# Tuning a minibinder against a Rhodococcus DUF7352 protein

The target is a DUF7352 domain-containing protein from Rhodococcus.

Target sequence: MTIRTRVHRTEIPITDETVQTLRGYRRAIAVAPSRRAPTECLEVWYECADIDEDMTVRFHVHGTGHPFTHDRINAPHVGTVFTHDSQLVWHVYAEYPVSEALQ

Starting binder sequence: MKLTEENKRKIAAHLEKKMPGITEEQKRILYEIIEELAEIYRASGGRYPLYDLELKAEELMAERIPELSAKQIAILGPLVIHHVVALVQQ

Backbone model:
Amino acid sequence: MTIRTRVHRTEIPITDETVQTLRGYRRAIAVAPSRRAPTECLEVWYECADIDEDMTVRFHVHGTGHPFTHDRINAPHVGTVFTHDSQLVWHVYAEYPVSEALQ
Amino acid sequence: MKLTEENKRKIAAHLEKKMPGITEEQKRILYEIIEELAEIYRASGGRYPLYDLELKAEELMAERIPELSAKQIAILGPLVIHHVVALVQQ
Repeated sequence: MTIRTRVHRTEIPITDETVQTLRGYRRAIAVAPSRRAPTECLEVWYECADIDEDMTVRFHVHGTGHPFTHDRINAPHVGTVFTHDSQLVWHVYAEYPVSEALQ
Repeated sequence: MKLTEENKRKIAAHLEKKMPGITEEQKRILYEIIEELAEIYRASGGRYPLYDLELKAEELMAERIPELSAKQIAILGPLVIHHVVALVQQ
């Protein structure tokens, strides 16, 4: 009954909000500074189902002390990352995804 | 909470797109699941975690529509949740 899943990776810029369409996306599970561009981007790992369905997900990146403008109940915390030699701290959240066909 | 006929028409169109060949009985069961979960979501004031609600939807689909494959349930889960949220927010 349980569908097989695996972990994929995407890259998001360090900006307040980023929307991505990801095949089979179920949930984000980890985040780190990008190995390619550690001061401009984050890498996000996410669980994927083995299905031909594109899911739209909104990521939020917040600096410490900044007020939230999104619903945290349905945007679970993914992780907290440090950039710029640990001078900047970012808290990352990922909203529950939307199927592209239900836009 | 109860789906209107307009709600059901929209849901049916999405279901037929995602699952060509879906039966009228399967749609009827999915409407009931959506209504049941919408009541839970409404009663929580929209604070029930949607990932948890999706797990409940998947369990109900597996129980009540046992002919659905794991892939079909994975495809229908987000569709069901979308319509649950839409019903509560209308």

All structures and shifts in binding described here are computed predictions, and none has been confirmed by measurement.

## 1. Pro49Lys

Introduce Pro49Lys into the starting binder, our first working design, and what you get is a predicted decline in binding. The loop proline only grazes the target's Ile73 and Asn74, and lysine finds no lasting partner. Nearby, binder Tyr51 stops resting against target Arg26. Proline restricts the backbone, so it may help by holding this loop in shape. The change is dropped.

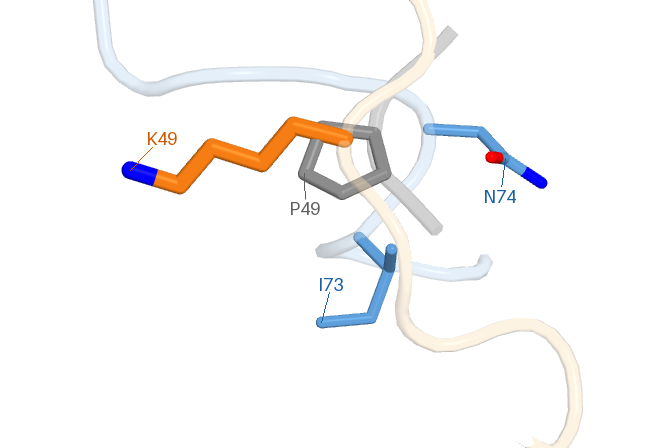
Pro49Lys beside target Ile73 and Asn74, with the old side chain in gray, the new one in orange and target residues in blue. The close-ups each come from a single predicted structure, whose polar contacts are dashed; the text follows the consensus of the predictions, so the two can differ.

## 2. Leu50Val

On this prediction, Leu50Val would make binding weaker. Leu50, in the binder's third helix, lies against target Asn74 and Tyr96 and hydrogen-bonds to Asn74 through its backbone. Valine keeps only the Tyr96 contact. The shorter side chain probably fills this spot less well, despite contacts gained elsewhere, including a hydrogen bond from binder Tyr41 to Asn74. Leucine stays.

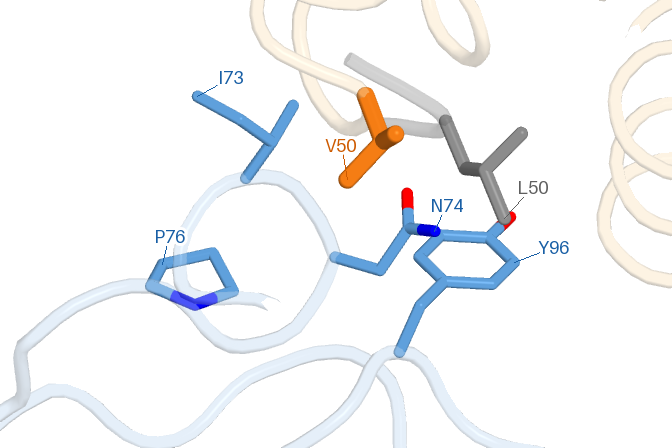
Leu50Val with target Ile73, Asn74, Pro76 and Tyr96.

## 3. Leu50Ile

If the binder takes on Leu50Ile, its predicted engagement with the target is about the same. Isoleucine also gives up Asn74, but reaches target Pro76 as well as Tyr96, while binder Lys18 gains a salt bridge to target Glu100. The comparison with valine suggests that enough hydrophobic bulk matters more here than the Asn74 hydrogen bond. With no clear gain, the working design keeps leucine.

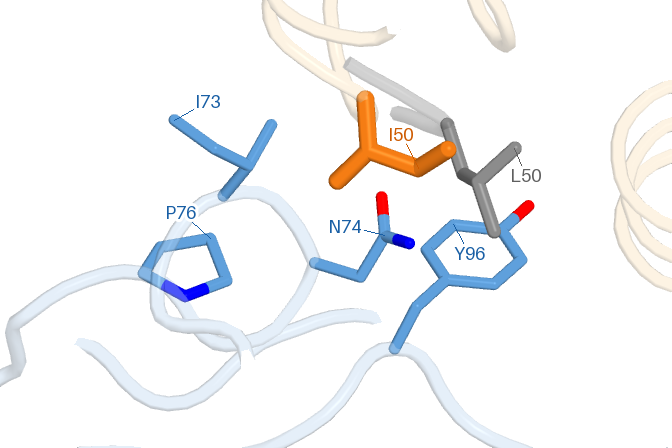
Leu50Ile with target Ile73, Asn74, Pro76 and Tyr96.

## 4. Arg47Lys/His82Leu

Introduce Arg47Lys/His82Leu and the computed result is a decline in binding. At binder loop position 47, lysine touches target Ile73 as arginine did. In the fourth helix, leucine takes over histidine's contact with target Leu102. The contacts do not explain the decline, and neither change can be singled out. Both are dropped.

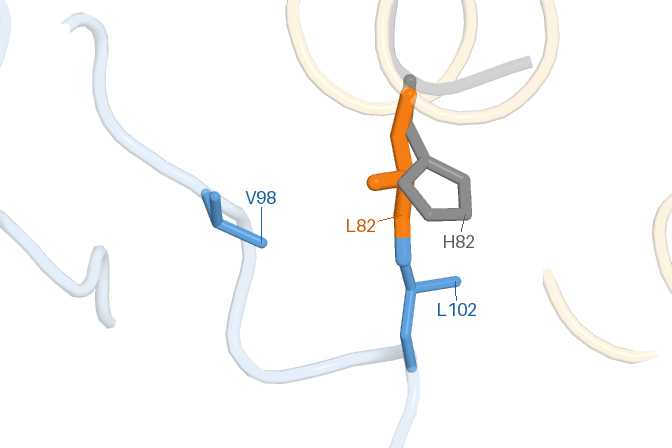
His82Leu with target Val98 and Leu102.

## 5. Tyr48Trp/Tyr51Ile

Tyr48Trp/Tyr51Ile is predicted to make binding weaker. Binder loop position 48 only brushes target Ile73 and Asn74 with either ring. Tyr51, in the third helix, hydrogen-bonds to the backbone of target Arg26 and nestles against Arg26, Arg27, Pro76, Tyr96 and Pro97. Isoleucine, with no ring or hydroxyl, retains just Tyr96. That loss is the likelier cause, though this pair cannot establish it. Neither change is kept.

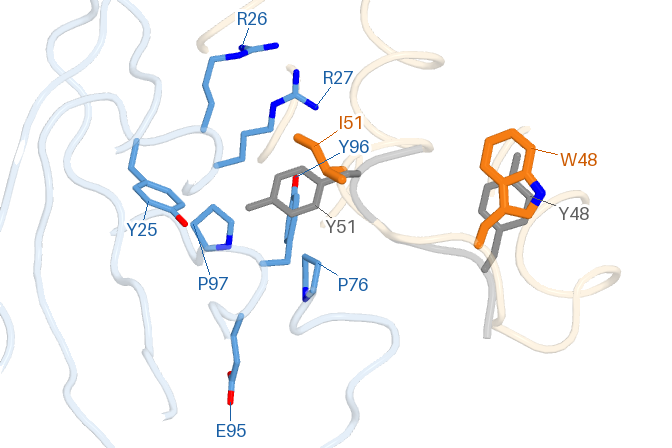
Tyr48Trp/Tyr51Ile with target residues including Arg26, Arg27, Pro76, Tyr96 and Pro97.

## 6. Leu79Val

If the binder takes on Leu79Val, its modelled engagement with the target is impaired. Leu79, in the fourth helix, meets Leu102 in a helix near the target's C-terminus. Valine appears too short to maintain this hydrophobic contact, and its branching near the backbone suits helices less well. Binder Tyr51 also loses its packing against target Arg26. Leucine is retained.

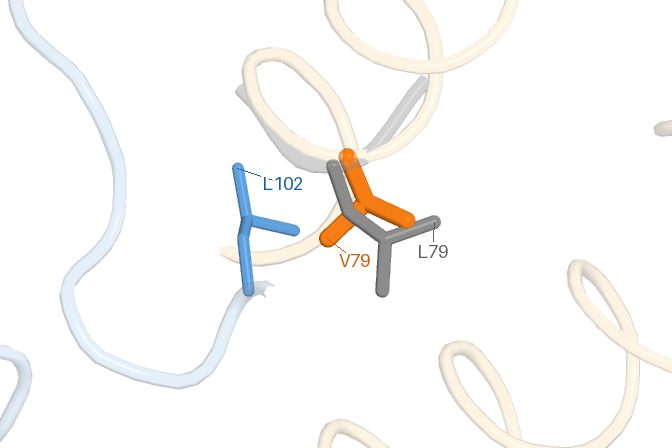
Leu79Val with target Leu102.

## 7. Tyr51Ile/Leu79Trp

Introduce Tyr51Ile/Leu79Trp and you get a steep decline in predicted binding. The binder's Trp79 still reaches target Leu102, but Ile51 hardly meets even target Tyr96, and binder Leu50 loses its backbone hydrogen bond to target Asn74. The bulky tryptophan may compound the loss of the tyrosine, although their shares cannot be separated here. The variant is set aside.

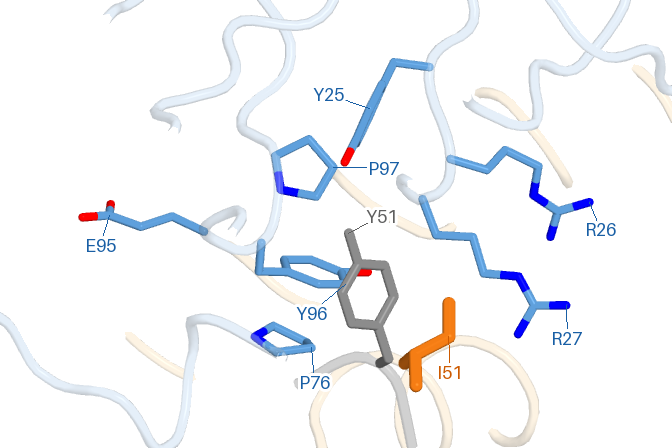
Tyr51Ile with target residues including Arg26, Arg27, Pro76, Tyr96 and Pro97.

## 8. Tyr51Asp/Ala70Arg

On this prediction, Tyr51Asp/Ala70Arg would make binding far weaker. The variant cannot be placed reliably on the target, so its contacts are unknown. Aspartate puts a short, charged group where the binder's Tyr51 offered a broad ring. Arginine may crowd the spot where Ala70, in the fourth helix, fits against target Met1 and Ile3. Either could be harmful, and both are discarded.

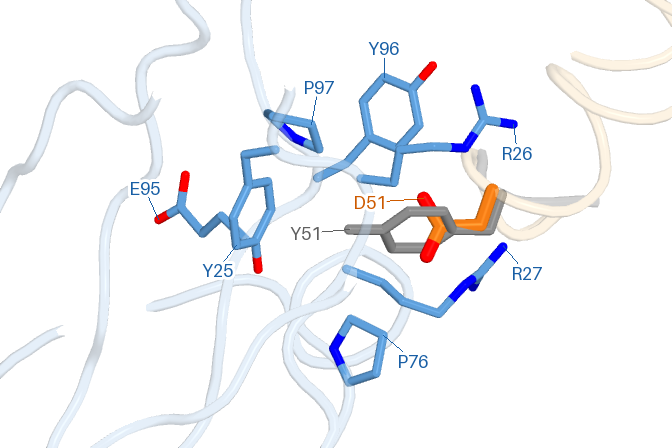
Tyr51Asp, laid onto the earlier design's pose, with target residues including Arg26, Arg27 and Tyr96.

## 9. Ile81Met

If the binder takes on Ile81Met, its engagement with the target is expected to be roughly preserved. Ile81, in the fourth helix, leans on target Tyr96, which methionine only skims. Binder His82 gains a hydrogen bond to the backbone of target Leu102, while binder Lys18 and Tyr51 lose some packing. A flexible hydrophobic chain seems tolerated here, but isoleucine stays.

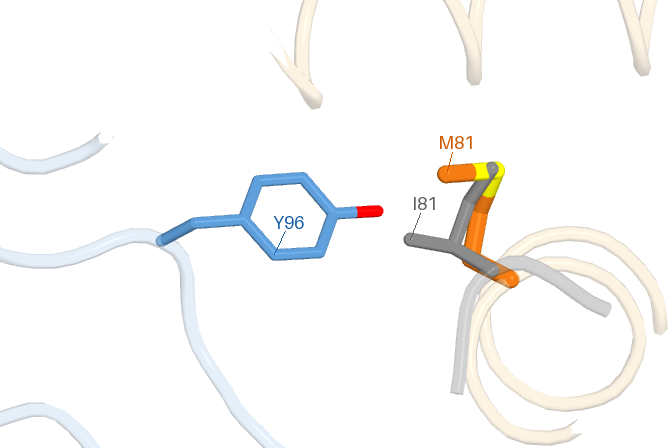
Ile81Met with target Tyr96.

## 10. His14Tyr/Lys18Arg

Introduce His14Tyr/Lys18Arg and what you get is a predicted improvement in binding. Both positions lie in the binder's first helix. Tyrosine keeps histidine's contact with target Leu102 and adds a hydrogen bond to target Glu53. Arginine preserves lysine's salt bridge to Glu53 and also hydrogen-bonds to the backbone of target Asp52.

Longer reach and extra donor groups plausibly suit this acidic loop, though the credit belongs to the pair. This variant becomes the working design.

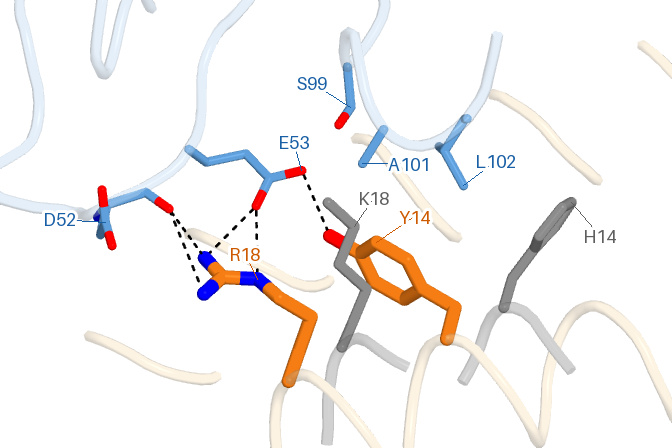
His14Tyr/Lys18Arg with target Asp52, Glu53, Ser99, Ala101 and Leu102.

## 11. Tyr51Val

On this prediction, Tyr51Val would make binding much weaker. The binder's valine touches only target Tyr96, giving up the hydrogen bond to the Arg26 backbone and the contacts with Arg27, Pro76 and Pro97. With no accompanying change, the loss traces to position 51, where a small aliphatic group apparently cannot span the surface that tyrosine covers. Tyrosine stays.

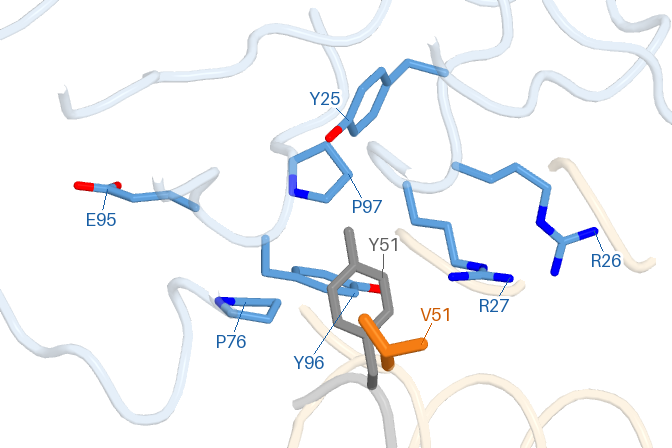
Tyr51Val with target residues including Arg26, Arg27, Pro76, Tyr96 and Pro97.

## 12. Tyr41Asp

If the binder takes on Tyr41Asp, its predicted engagement with the target is severely impaired. Tyr41, in the second helix, has only a glancing contact with target Asn74, and aspartate has no persistent one. So small a difference does not explain the outcome. The ring may support the binder's own fold, which a short acidic group would do poorly. The change is rejected.

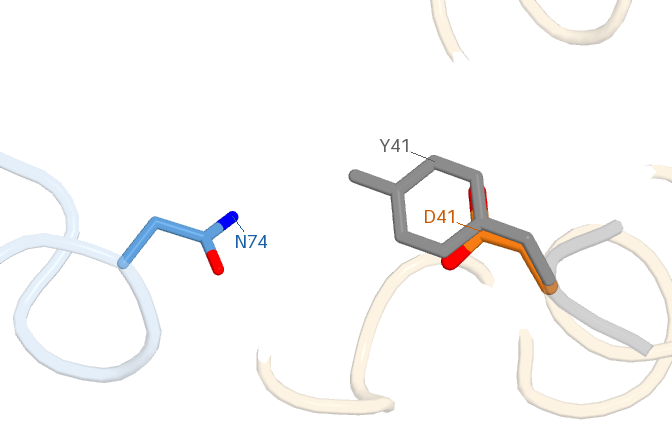
Tyr41Asp with target Asn74.

## 13. Ile81Phe

Introduce Ile81Phe and the computed result is a sharp decline in binding. The binder's isoleucine sat against target Tyr96, but the phenylalanine variant yields no trustworthy arrangement of the complex. Since methionine was tolerated, a reasonable inference is that the space accepts a pliable chain but not a wide, rigid ring. The working design is unchanged.

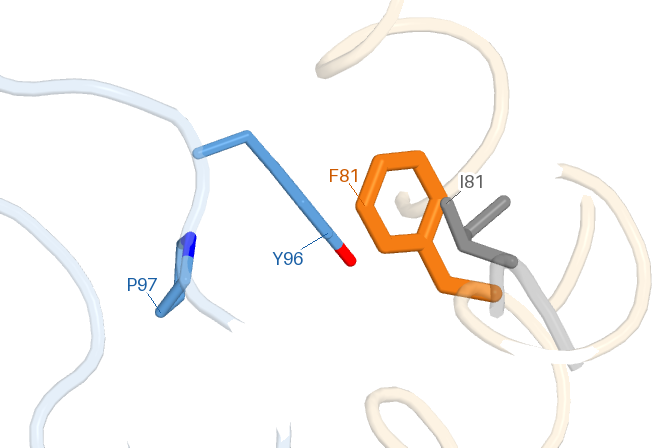
Ile81Phe, laid onto the earlier design's pose, with target Tyr96 and Pro97.

## 14. Lys71Ile

Lys71Ile is predicted to make binding far weaker. Lys71, in the binder's fourth helix, lies against target Ile3 and Ile51, whereas isoleucine reaches only Ile3. Lysine's long hydrocarbon stem can serve as a packing surface, and its charge may suit the acidic residues flanking target Ile51. Isoleucine offers neither that reach nor that charge, and lysine is kept.

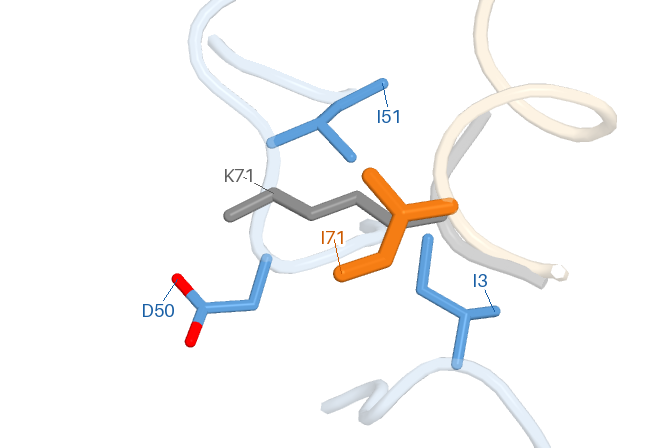
Lys71Ile with target Ile3, Asp50 and Ile51.

## 15. Tyr51Ile

If the binder takes on Tyr51Ile alone, its modelled engagement with the target is impaired. Isoleucine again holds only target Tyr96, and a new salt bridge from binder Glu54 to target Arg26 does not compensate. The decline is milder than with valine, perhaps because isoleucine fills more space, but neither replaces the ring and hydroxyl. The working design keeps tyrosine.

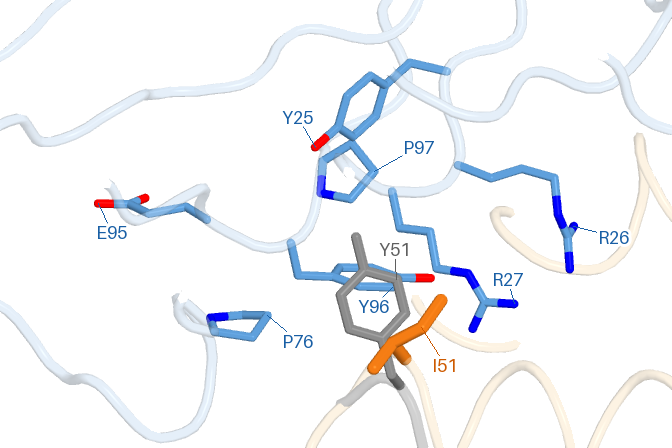
Tyr51Ile with target residues including Arg26, Arg27, Pro76, Tyr96 and Pro97.

## 16. Ile75Phe

Introduce Ile75Phe and you get an improvement in predicted binding. This position in the binder's fourth helix trades a contact with target Ile51 for one with target Glu53. The longer, flat side chain may lie well along the glutamate's stem, near where binder Tyr14 and Arg18 hold it, although the swap alone does not clearly explain the gain. Phe75 joins the working design.

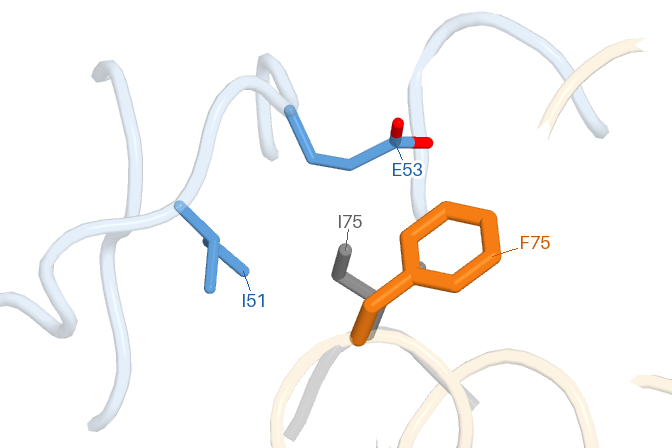
Ile75Phe with target Ile51 and Glu53.

## 17. Tyr14Gln/Arg47Lys

On this prediction, Tyr14Gln/Arg47Lys would make binding much weaker. The binder's Gln14 still touches target Leu102 but lacks tyrosine's contact with Ala101 and hydrogen bond to Glu53. Binder Arg18 also lets go of the target's Asp52 backbone. Position 47 only skims target Ile73 with either residue. The lost contacts point toward position 14, but Arg47Lys is not tested alone and may contribute. Both changes are dropped.

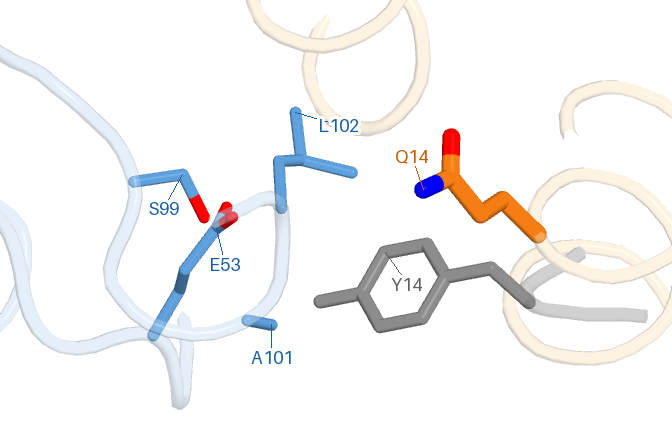
Tyr14Gln with target Glu53, Ser99, Ala101 and Leu102.

## 18. Glu54Gln

If the binder takes on Glu54Gln, its engagement with the target is expected to be enhanced. In the third helix, glutamine lies against target Tyr96 and hydrogen-bonds to it, just as glutamate did. Binder Tyr51 now hydrogen-bonds to target Arg26 itself instead of its backbone and leaves Pro76. Binder Glu58 gains a contact with target Ile3, while binder Tyr14 loses its hydrogen bond to target Glu53.

These mixed shifts give no clear explanation, but a neutral amide may cost less to bury than a charged carboxylate. The change is carried forward.

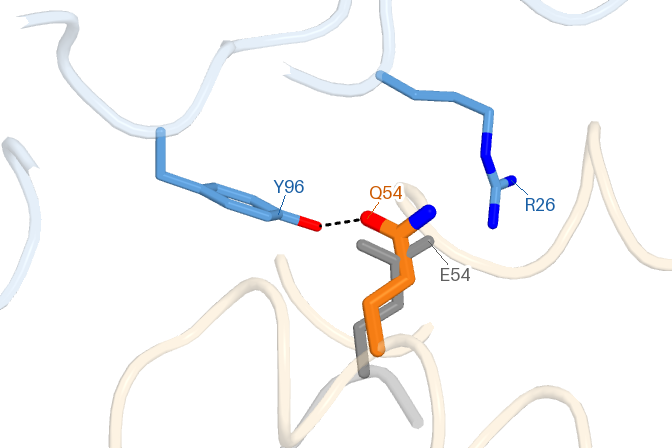
Glu54Gln with target Arg26 and Tyr96.

## The resulting design

The best design carries His14Tyr/Lys18Arg/Glu54Gln/Ile75Phe. It is predicted to bind far better than the starting binder, with a confidently modelled interface.

Final sequence: MKLTEENKRKIAAYLEKRMPGITEEQKRILYEIIEELAEIYRASGGRYPLYDLQLKAEELMAERIPELSAKQIAFLGPLVIHHVVALVQQ

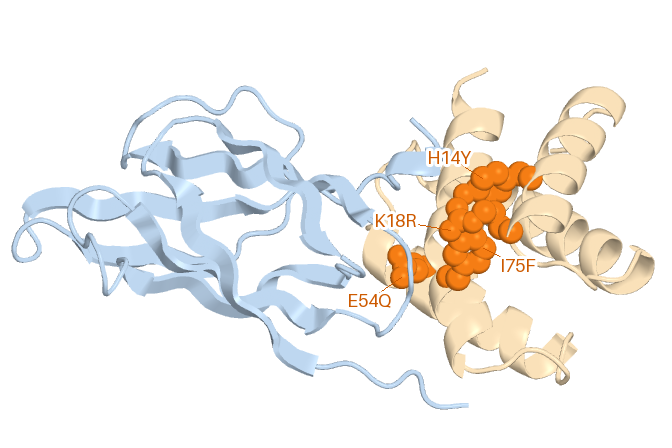
The whole final complex, with the target in pale blue, the binder in pale orange and the side chains that differ from the start as orange spheres.

## What this target wants from a binder

Around target Arg26, Arg27 and Tyr96, the predictions favor a tyrosine at binder position 51, offering both a broad ring and a hydrogen bond. Beside target Tyr96 they favor leucine or isoleucine at 50, neutral glutamine at 54, and isoleucine or methionine at 81. Binder Glu58 supplies a salt bridge to Arg26, though it was never varied.

For the target's Asp50 to Glu53 loop, they favor long, basic side chains, with lysine at binder position 71 and arginine at 18, the latter introduced together with Tyr14. Phenylalanine is preferred at 75, although it holds no clear target contact in the final model. Target Leu102 is covered by binder Tyr14, Leu79 and His82, while binder Ala62, Ala70, Ile73 and Ala74 offer hydrophobic surface to target Met1 and Ile3.

The predictions argue against valine at binder positions 50, 51 or 79, isoleucine at 51 or 71, and phenylalanine at 81. They also favor keeping binder Tyr41 and Pro49, which hardly contact the target but may hold the binding surface in shape.